# Fitting an antibody to the helical face of an anti-sigma factor antagonist

A helical surface that mixes leucines and valines with charged and polar side chains poses a double problem: a binder has to cover the hydrocarbon while leaving the polar groups a partner or access to water. The surface here belongs to an anti-sigma factor antagonist from Micromonosporaceae, and the binder is an antibody Fv. All structures and binding outcomes below are computer predictions, not measurements.

Target: MKLSLEVRPGRDCTIVRVGGIVDLVTEPDLRECLQRVMHDGARCIVLDLAGVPKLDSSGLGAIVSTFKLLQQRGGRLCLVSVQPSVRNVFLLTSVDRLLGIYDSVEAAEEDVARELR

Starting antibody: VH: EVQLVESGGGLVQPGGSLKLSCAASGFTDGFYVMNWVRQAPGKGLEWVARITSIAGIVDTYYADSVKDRFTISRDDSKNTAYLQMNNLKTEDTAVYYCARLRLDASSFFLYWGQGTLVTVSS VL: QTVVTQEPSLTVSPGGTVTLTCGSSTGAVGEDYVPNWVQQKPGQAPRGLIGSTNNRLSGTPARFSGSLLGGKAALTLSGVQPEDEAEYYCLLENSFNAVFGGGTKLTVL

This is the structural model for those sequences.
Amino acid sequence: MKLSLEVRPGRDCTIVRVGGIVDLVTEPDLRECLQRVMHDGARCIVLDLAGVPKLDSSGLGAIVSTFKLLQQRGGRLCLVSVQPSVRNVFLLTSVDRLLGIYDSVEAAEEDVARELR
Amino acid sequence: EVQLVESGGGLVQPGGSLKLSCAASGFTDGFYVMNWVRQAPGKGLEWVARITSIAGIVDTYYADSVKDRFTISRDDSKNTAYLQMNNLKTEDTAVYYCARLRLDASSFFLYWGQGTLVTVSS
Amino acid sequence: QTVVTQEPSLTVSPGGTVTLTCGSSTGAVGEDYVPNWVQQKPGQAPRGLIGSTNNRLSGTPARFSGSLLGGKAALTLSGVQPEDEAEYYCLLENSFNAVFGGGTKLTVL
Repeated sequence: MKLSLEVRPGRDCTIVRVGGIVDLVTEPDLRECLQRVMHDGARCIVLDLAGVPKLDSSGLGAIVSTFKLLQQRGGRLCLVSVQPSVRNVFLLTSVDRLLGIYDSVEAAEEDVARELR
Repeated sequence: EVQLVESGGGLVQPGGSLKLSCAASGFTDGFYVMNWVRQAPGKGLEWVARITSIAGIVDTYYADSVKDRFTISRDDSKNTAYLQMNNLKTEDTAVYYCARLRLDASSFFLYWGQGTLVTVSS
Repeated sequence: QTVVTQEPSLTVSPGGTVTLTCGSSTGAVGEDYVPNWVQQKPGQAPRGLIGSTNNRLSGTPARFSGSLLGGKAALTLSGVQPEDEAEYYCLLENSFNAVFGGGTKLTVL
């Protein structure tokens, strides 16, 4: 199993699109990708989860670790296009209270732009 | 090999206090979600309180029926959650269960202890 | 204020199929609340069966399946066994609170 990871620039954020199941085997690739994006200077990351049908505690750990690192730098982590099964993970663990969850990249980018004004 | 063990139940008069404990083993995840659920004799299940500890952030939640009287807490060094129950009423009489969420590779898991009986009676 | 409604009792023959439902007074299940299913046999502690709508917990037999059906959560038992006689609770939860249904007593005759 492996993840599809696509990084592209957004309006005021770096957009990372993830495809596949995020679990113990695959989360190291996600974590490495996010660390590289942050090392390259990103302070706002939009994580596009449209292609993620399943995410376990290892995947959640990668996301929460990224949030903590971004928070230390005054940055943001936004989640978009979260499938229902994965949304339930965030809802039950209260991660939705730490992070913005949006229907689309565009919605997340508008919220980030509003906050920067 | 997940195990939850409740303790601290007993007989108490109305207006009294008790502290329940839930000792947990077999959990090794990077987050923590614990619930207390009670069952009055002959009745259904009723959610009482939840504690979450994620990314160093601790949040607590309570059912309206126990708000301001009960306090949920945890001690990570002992892998134990607590329910401090103050100003107890006869309607608090129930078996109290702890139930813990553990997120595993493919699904949520909700594990239950065996319960501890609290009787509030004059 | 949310009320979770379940059938009070259902009867099924061994080997039969039965579906238990779980509805919310505030609308369709699955958008604002995560449905879970819990089994309790007489004199025993509750046991989790299905989490997150359709995920069988470790040790849950394959004859149990969860789904969303017509705006409600559904628990379907196919090939029911005598040991499935129990009370089944629906639990609807989000990050703030949780509400149990009244339970469905399943009788296997």

Numbering runs sequentially along each chain. Antibody residues carry VH or VL, and the others belong to the target. Each trial is compared with the parent sequence, the best design up to that point.

## The heavy-chain loops and their light-chain neighbours

Trial 1 combines VH Thr52→Gln with VH Asp104→Tyr and is predicted to bind worse. In the parent sequence, VH Thr52 in CDR-H2 only grazes Ser94, as VH Asp104 in CDR-H3 does Asp56. The variant cannot be placed reliably on the target, so its contacts are unknown. Both replacements are larger and may crowd the interface, but either could be responsible.

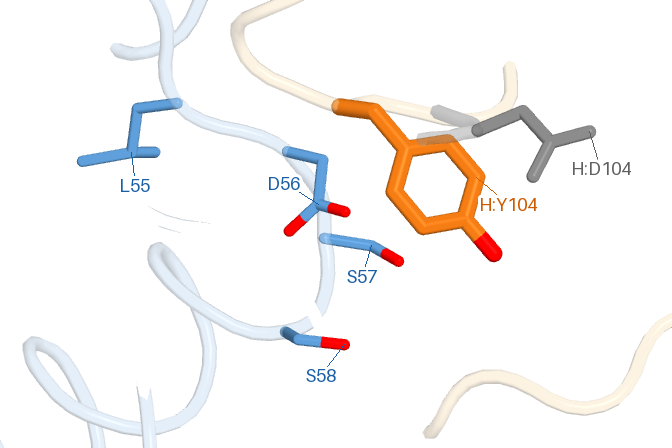
VH Asp104→Tyr is overlaid on the parent pose near Asp56 and Ser57, with the old side chain gray, the new one orange and target residues blue. Only one of the repeated predictions is pictured each time, with dashes for its possible hydrogen bonds; only those that persist from model to model count as bonds in the text.

In trial 2, VH Phe108→Arg and VL Glu93→Gln together are expected to reduce affinity. VH Phe108 in CDR-H3 lies against Asn88, Val89 and Leu92, and VL Glu93 in CDR-L3 also meets Leu92. No dependable complex emerges. Putting a charge on this largely nonpolar patch is a plausible cause, although neither swap is tested alone.

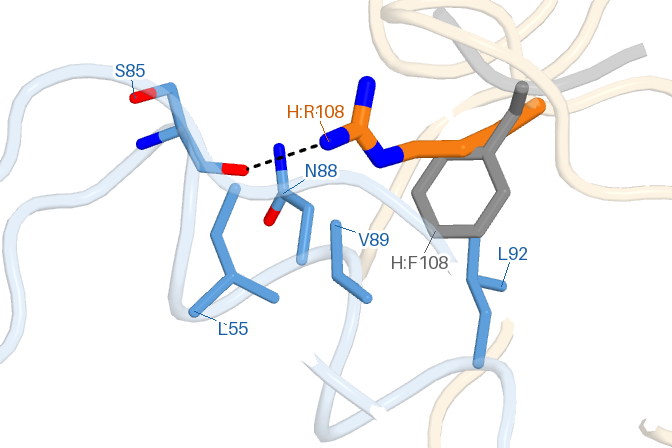
VH Phe108→Arg is shown beside Asn88, Val89 and Leu92.

Trial 3, VH Leu101→Val, gives a poorer predicted binder. This CDR-H3 leucine only brushes Leu92, yet with valine the binding mode becomes uncertain. So light a contact hardly explains the result; perhaps the shorter, β-branched side chain supports the loop less well.

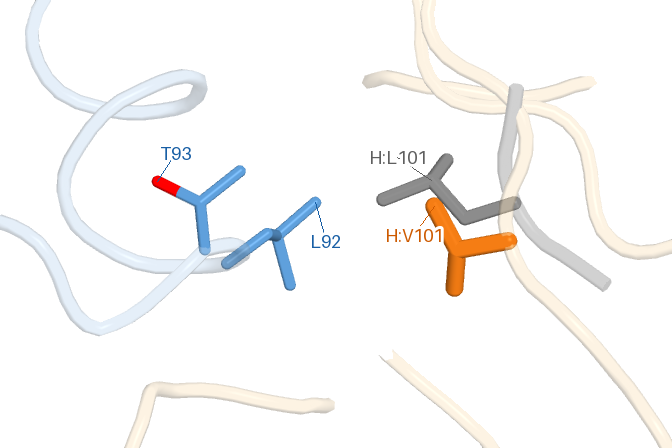
VH Leu101→Val appears with Leu92 and Thr93.

Trial 4 makes VL Phe96→Glu, and predicted affinity is essentially unchanged. The CDR-L3 ring rests against Arg97, whereas the glutamate scarcely reaches it. Opposite charges might suggest a salt bridge, but none appears in the model, and the swap is not kept.

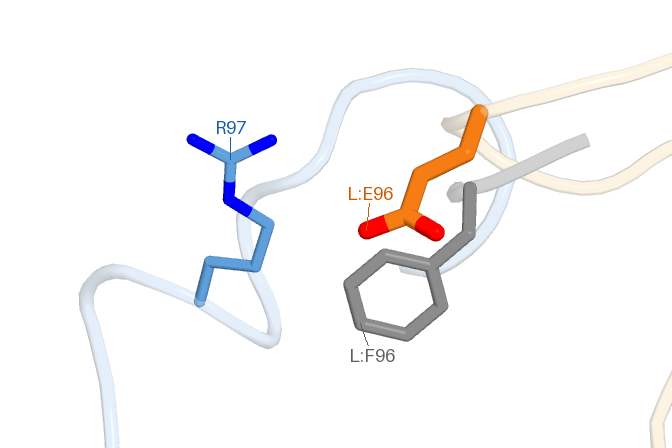
VL Phe96→Glu is drawn next to Arg97.

With VH Ala55→Tyr and VH Leu103→Asn, trial 5 is predicted to bind worse. VH Ala55 in CDR-H2 sits against Lys68, while VH Leu103 in CDR-H3 covers Ser57, Leu60 and Val89. The variant has no trustworthy docked structure, and this pair alone cannot separate added bulk at one site from lost hydrophobicity at the other.

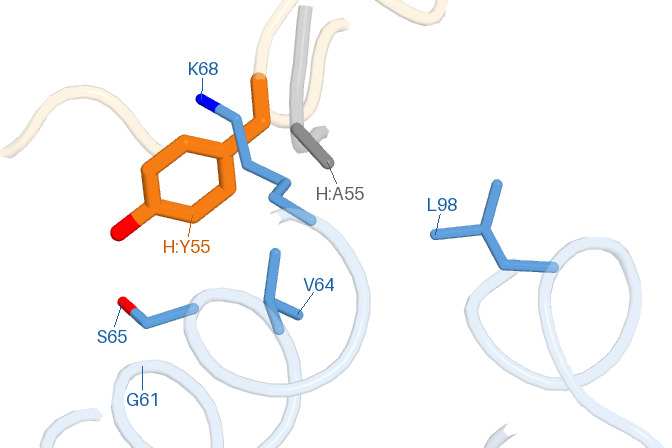
VH Ala55→Tyr is superimposed on the parent pose near Val64, Ser65 and Lys68.

Trial 6 introduces VH Phe108→Asp and VH Phe109→Asp, a pair expected to reduce affinity. Of these adjacent CDR-H3 rings, the first covers Asn88, Val89 and Leu92, and the second has no consistent target contact. The new contacts cannot be assigned. Carboxylates are costly to bury, and these could disturb both the interface and the antibody's own packing.

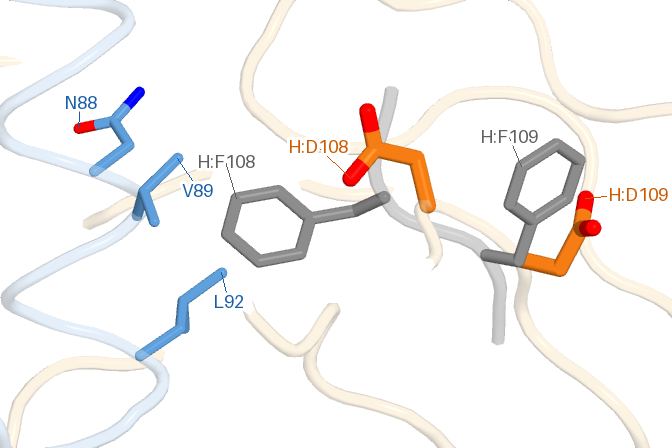
VH Phe108→Asp and VH Phe109→Asp are laid onto the parent pose by Asn88, Val89 and Leu92.

Trial 7 takes VH Leu103→Asn alone and yields a poorer predicted binder. The leucine's fit against Ser57, Leu60 and Val89 gives way to an ill-defined complex. Asparagine is similar in size, so its polarity is the likely problem. This swap is enough to account for trial 5, leaving the effect of VH Tyr55 unknown.

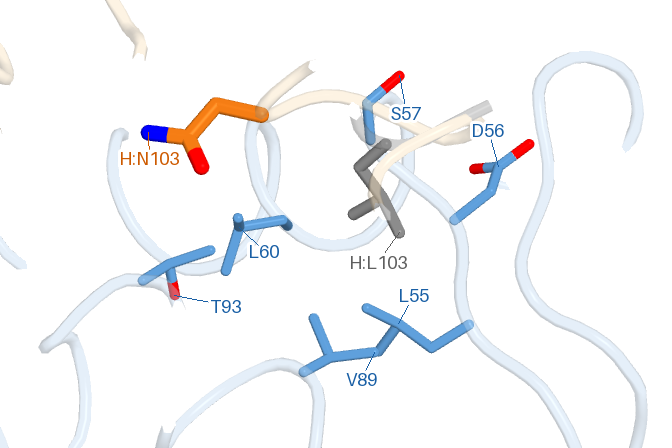
VH Leu103→Asn is overlaid on the parent pose among Ser57, Leu60 and Val89.

Trial 8 pairs VH Ala105→Pro with VL Phe96→Leu and is predicted to bind worse. VH Ala105 in CDR-H3 skims the target loop at Lys54 and Asp56, and VL Phe96 leans on Arg97. The variant finds no convincing orientation. Since glutamate is tolerated in place of the ring, suspicion falls on proline's backbone restraint, without proof.

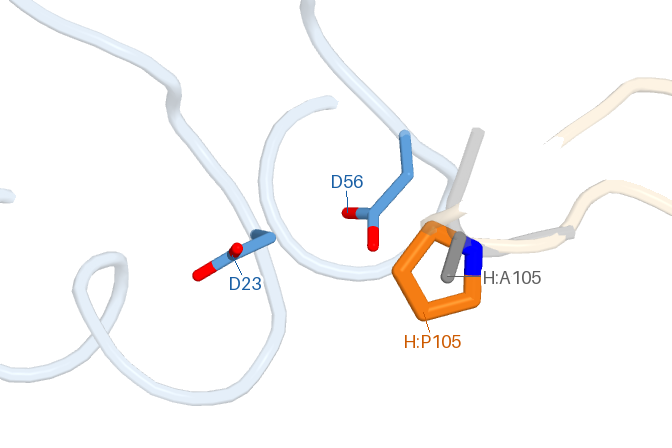
VH Ala105→Pro is placed on the parent pose near Asp23 and Asp56.

VH Ala105→Ile and VL Gly30→Glu, in trial 9, are expected to reduce affinity. The alanine has only its glancing contacts with Lys54 and Asp56, and VL Gly30 in CDR-L1 makes no lasting contact. With no reliable model of the new complex, the contacts leave this loss unexplained.

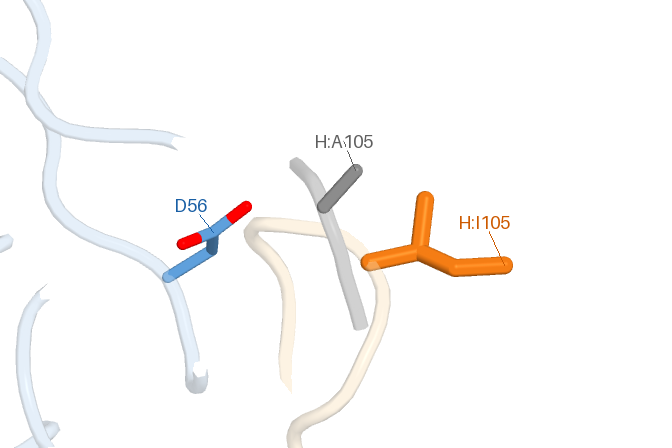
VH Ala105→Ile is shown with Asp56.

Trial 10, VH Ile54→Tyr, is a poorer predicted binder. This CDR-H2 isoleucine nestles among Val64, Thr93 and Val95, and with tyrosine the docking becomes doubtful. A long ring ending in a hydroxyl probably fits badly where a compact aliphatic group sits. The starting design remains the parent sequence.

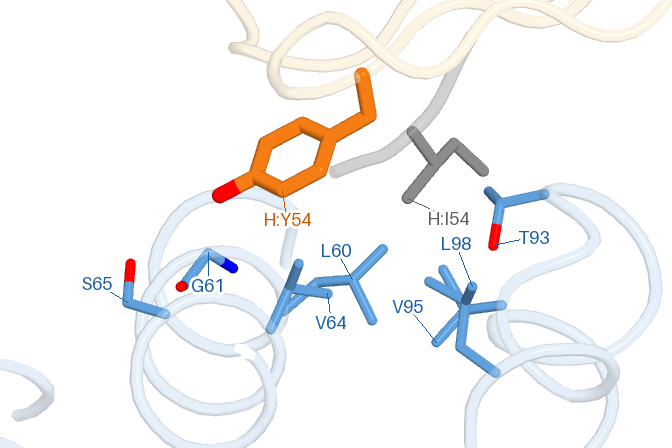
VH Ile54→Tyr is drawn among Val64, Thr93, Val95 and Leu98.

## The patch around Val89 and Leu92

Trial 11 combines VH Leu103→Phe with VL Glu93→Phe and is predicted to bind better. VH Phe103 keeps the contact with Val89 but gives up Ser57 and Leu60, while VL Phe93 takes over the glutamate's contact with Leu92. Elsewhere, VH Val33 now meets Thr93, VH Ile57 meets Phe67 and VL Val34 meets Leu91, as VH Phe108 leaves Asn88 and VL Asn94 leaves Leu91.

An aromatic ring should suit Leu92 better than a carboxylate does, and VH Phe103 preserves the nonpolar character that asparagine lacks. The contacts shift widely, however, and neither swap can take sole credit. Both enter the parent sequence.

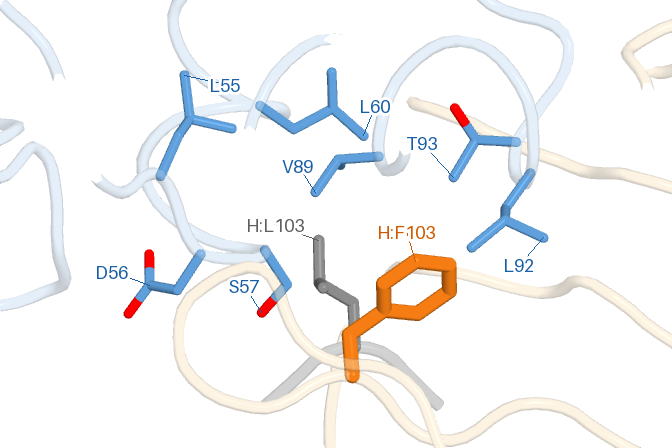
VH Leu103→Phe appears with Ser57, Leu60, Val89 and Leu92.

In trial 12, VH Leu101→Lys is expected to reduce affinity sharply. In the current parent sequence the leucine sits firmly against Leu92; with lysine, no credible complex is found. A charge beside that hydrocarbon is probably expensive. Taken with the valine result, this suggests that the position needs both leucine's shape and its nonpolar character.

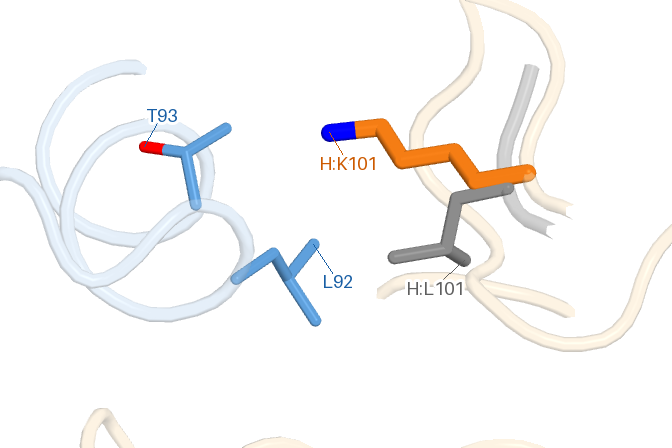
VH Leu101→Lys is superimposed on the parent pose beside Leu92 and Thr93.

Trial 13 makes VH Ser106→Gly and VH Phe108→Ile, producing a poorer predicted binder. VH Ser106 in CDR-H3 contacts Lys54 and hydrogen-bonds to the Leu55 backbone, whereas glycine only grazes Leu55, Asp56 and Val89. VH Ile108 still reaches Leu92, and VH Phe103 picks up Ser57. The cost could come from the missing hydrogen bond, the loss of the broad ring, or both.

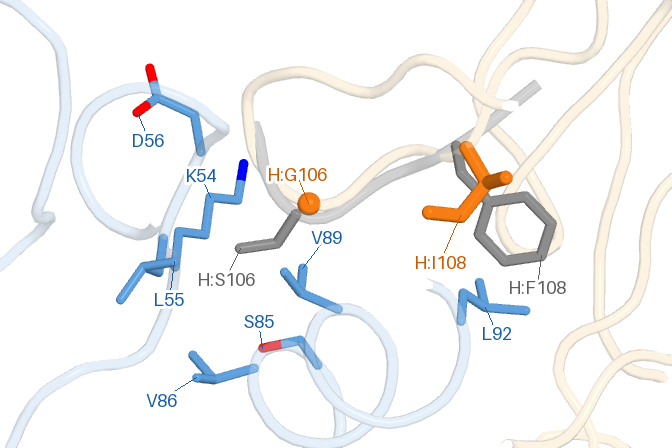
VH Ser106→Gly and VH Phe108→Ile are shown with Lys54, Leu55, Val89 and Leu92.

## CDR-H2 and the helix carrying Val64

Trial 14, VH Ala55→Gly, leaves predicted binding about where it was. The alanine's contact with Val64 disappears, but the backbone hydrogen bond to Lys68 survives. The methyl group seems to contribute little, and the parent sequence keeps alanine.

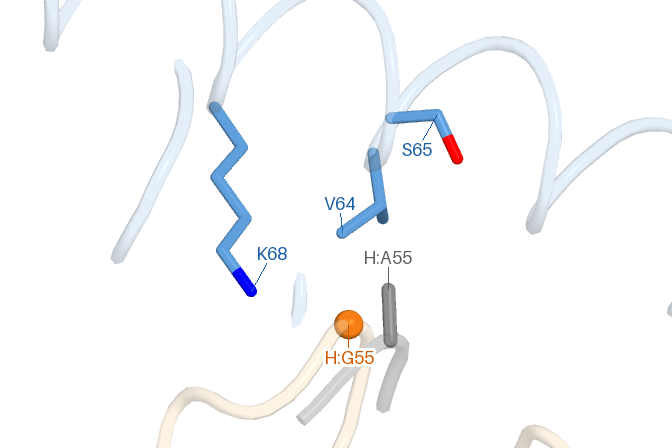
VH Ala55→Gly is drawn beside Val64, Ser65 and Lys68.

Trial 15, VH Ala55→Glu, is expected to enhance affinity. Glutamate retains the Val64 contact and the backbone bond to Lys68, and extends to Gly61 and Ser65, although VH Ile54 loses its hold on Thr93 and Val95. No salt bridge to Lys68 appears. The benefit more likely comes from reaching along the helix, which neither alanine nor glycine can do. The swap is carried forward.

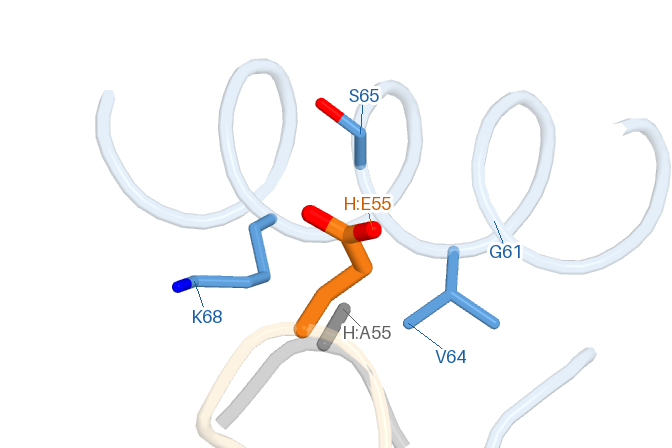
VH Ala55→Glu is shown alongside Gly61, Val64, Ser65 and Lys68.

## The polar rim

With VH Ser106→Gly and VL Phe96→Thr, trial 16 is predicted to bind better. In this parent sequence VH Ser106 only brushes Lys54, as does the glycine, and VL Thr96 lies against Arg97 as the ring did. The differences arise elsewhere: VH Glu55 turns its Ser65 contact into a hydrogen bond, and VL Ser95 gains contact with Ser94.

The smaller side chains may let the loops settle, but their contributions cannot be separated, and both are kept. Glycine's presence here hints that VH Ile108 is the liability in trial 13, though the serine had a hydrogen bond to lose in that background.

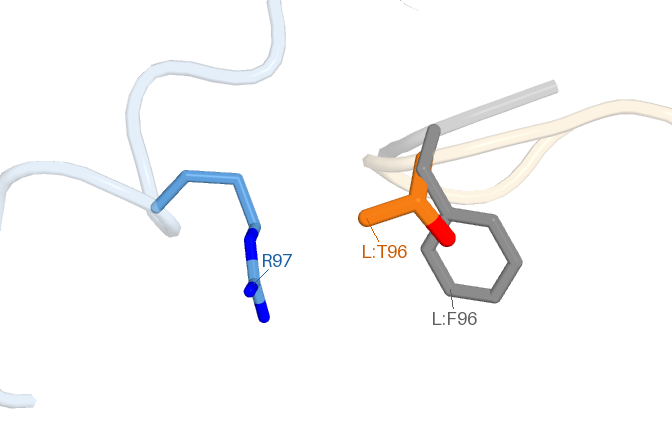
VL Phe96→Thr appears next to Arg97.

Trial 17 makes VL Asn54→Ser, with no appreciable change in predicted affinity. Neither side chain at this CDR-L2 position engages the target consistently, which fits the neutral result. The asparagine stays.

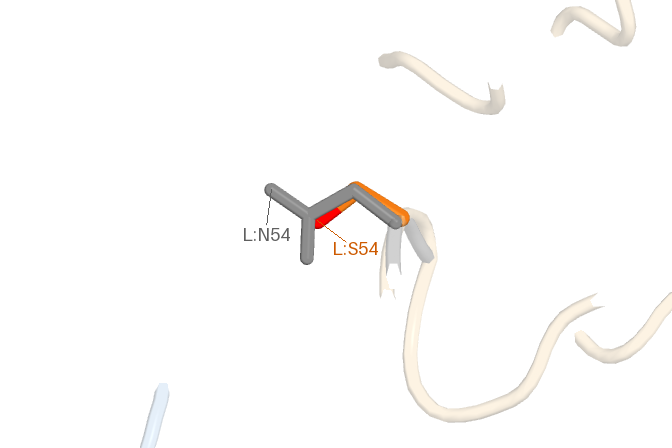
VL Asn54→Ser is shown with no target residue close enough to draw.

## The interface as a whole

The best design is that of trial 16, which is predicted to bind far better than the start and has a confidently modelled interface. It carries VH Ala55→Glu, VH Leu103→Phe, VH Ser106→Gly, VL Glu93→Phe and VL Phe96→Thr.

Final antibody: VH: EVQLVESGGGLVQPGGSLKLSCAASGFTDGFYVMNWVRQAPGKGLEWVARITSIEGIVDTYYADSVKDRFTISRDDSKNTAYLQMNNLKTEDTAVYYCARLRFDAGSFFLYWGQGTLVTVSS VL: QTVVTQEPSLTVSPGGTVTLTCGSSTGAVGEDYVPNWVQQKPGQAPRGLIGSTNNRLSGTPARFSGSLLGGKAALTLSGVQPEDEAEYYCLLFNSTNAVFGGGTKLTVL

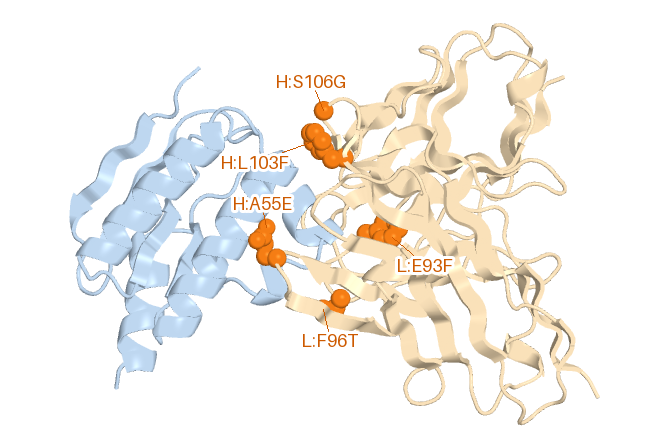
The final complex has the target in pale blue and the antibody in pale orange, with side chains that differ from the start as orange spheres.

The predictions favor a nonpolar cover over the stretch from Val89 to Thr93. VH Leu101 and VL Phe93 meet Leu92, VL Val34 spans Asn88, Leu91 and Leu92, and VH Val33 rests on Thr93. Large hydrophobic side chains are also favored at VH 103 and VH 108, although their partners shift: in the final model both rings touch Asp56, and VH Phe108 covers Val89.

In CDR-H2, they favor compact VH Ile54 against Val64 and Thr93, and a longer polar side chain, VH Glu55, that can hydrogen-bond to Ser65. VH Ile57, never varied, covers Phe67, Lys68 and Leu98. At the rim, VH Arg50 hydrogen-bonds to Ser94 and VL Ser95 to Ser94 and Asp96, while VL 96 needs no aromatic ring beside Arg97.

The clearest things to avoid are a charged or shortened side chain at VH 101, a polar one at VH 103 and a bulky ring at VH 54. Replacing VH Phe108 or VH Ala105 also looks unfavorable in the predictions, though that evidence comes only from paired swaps.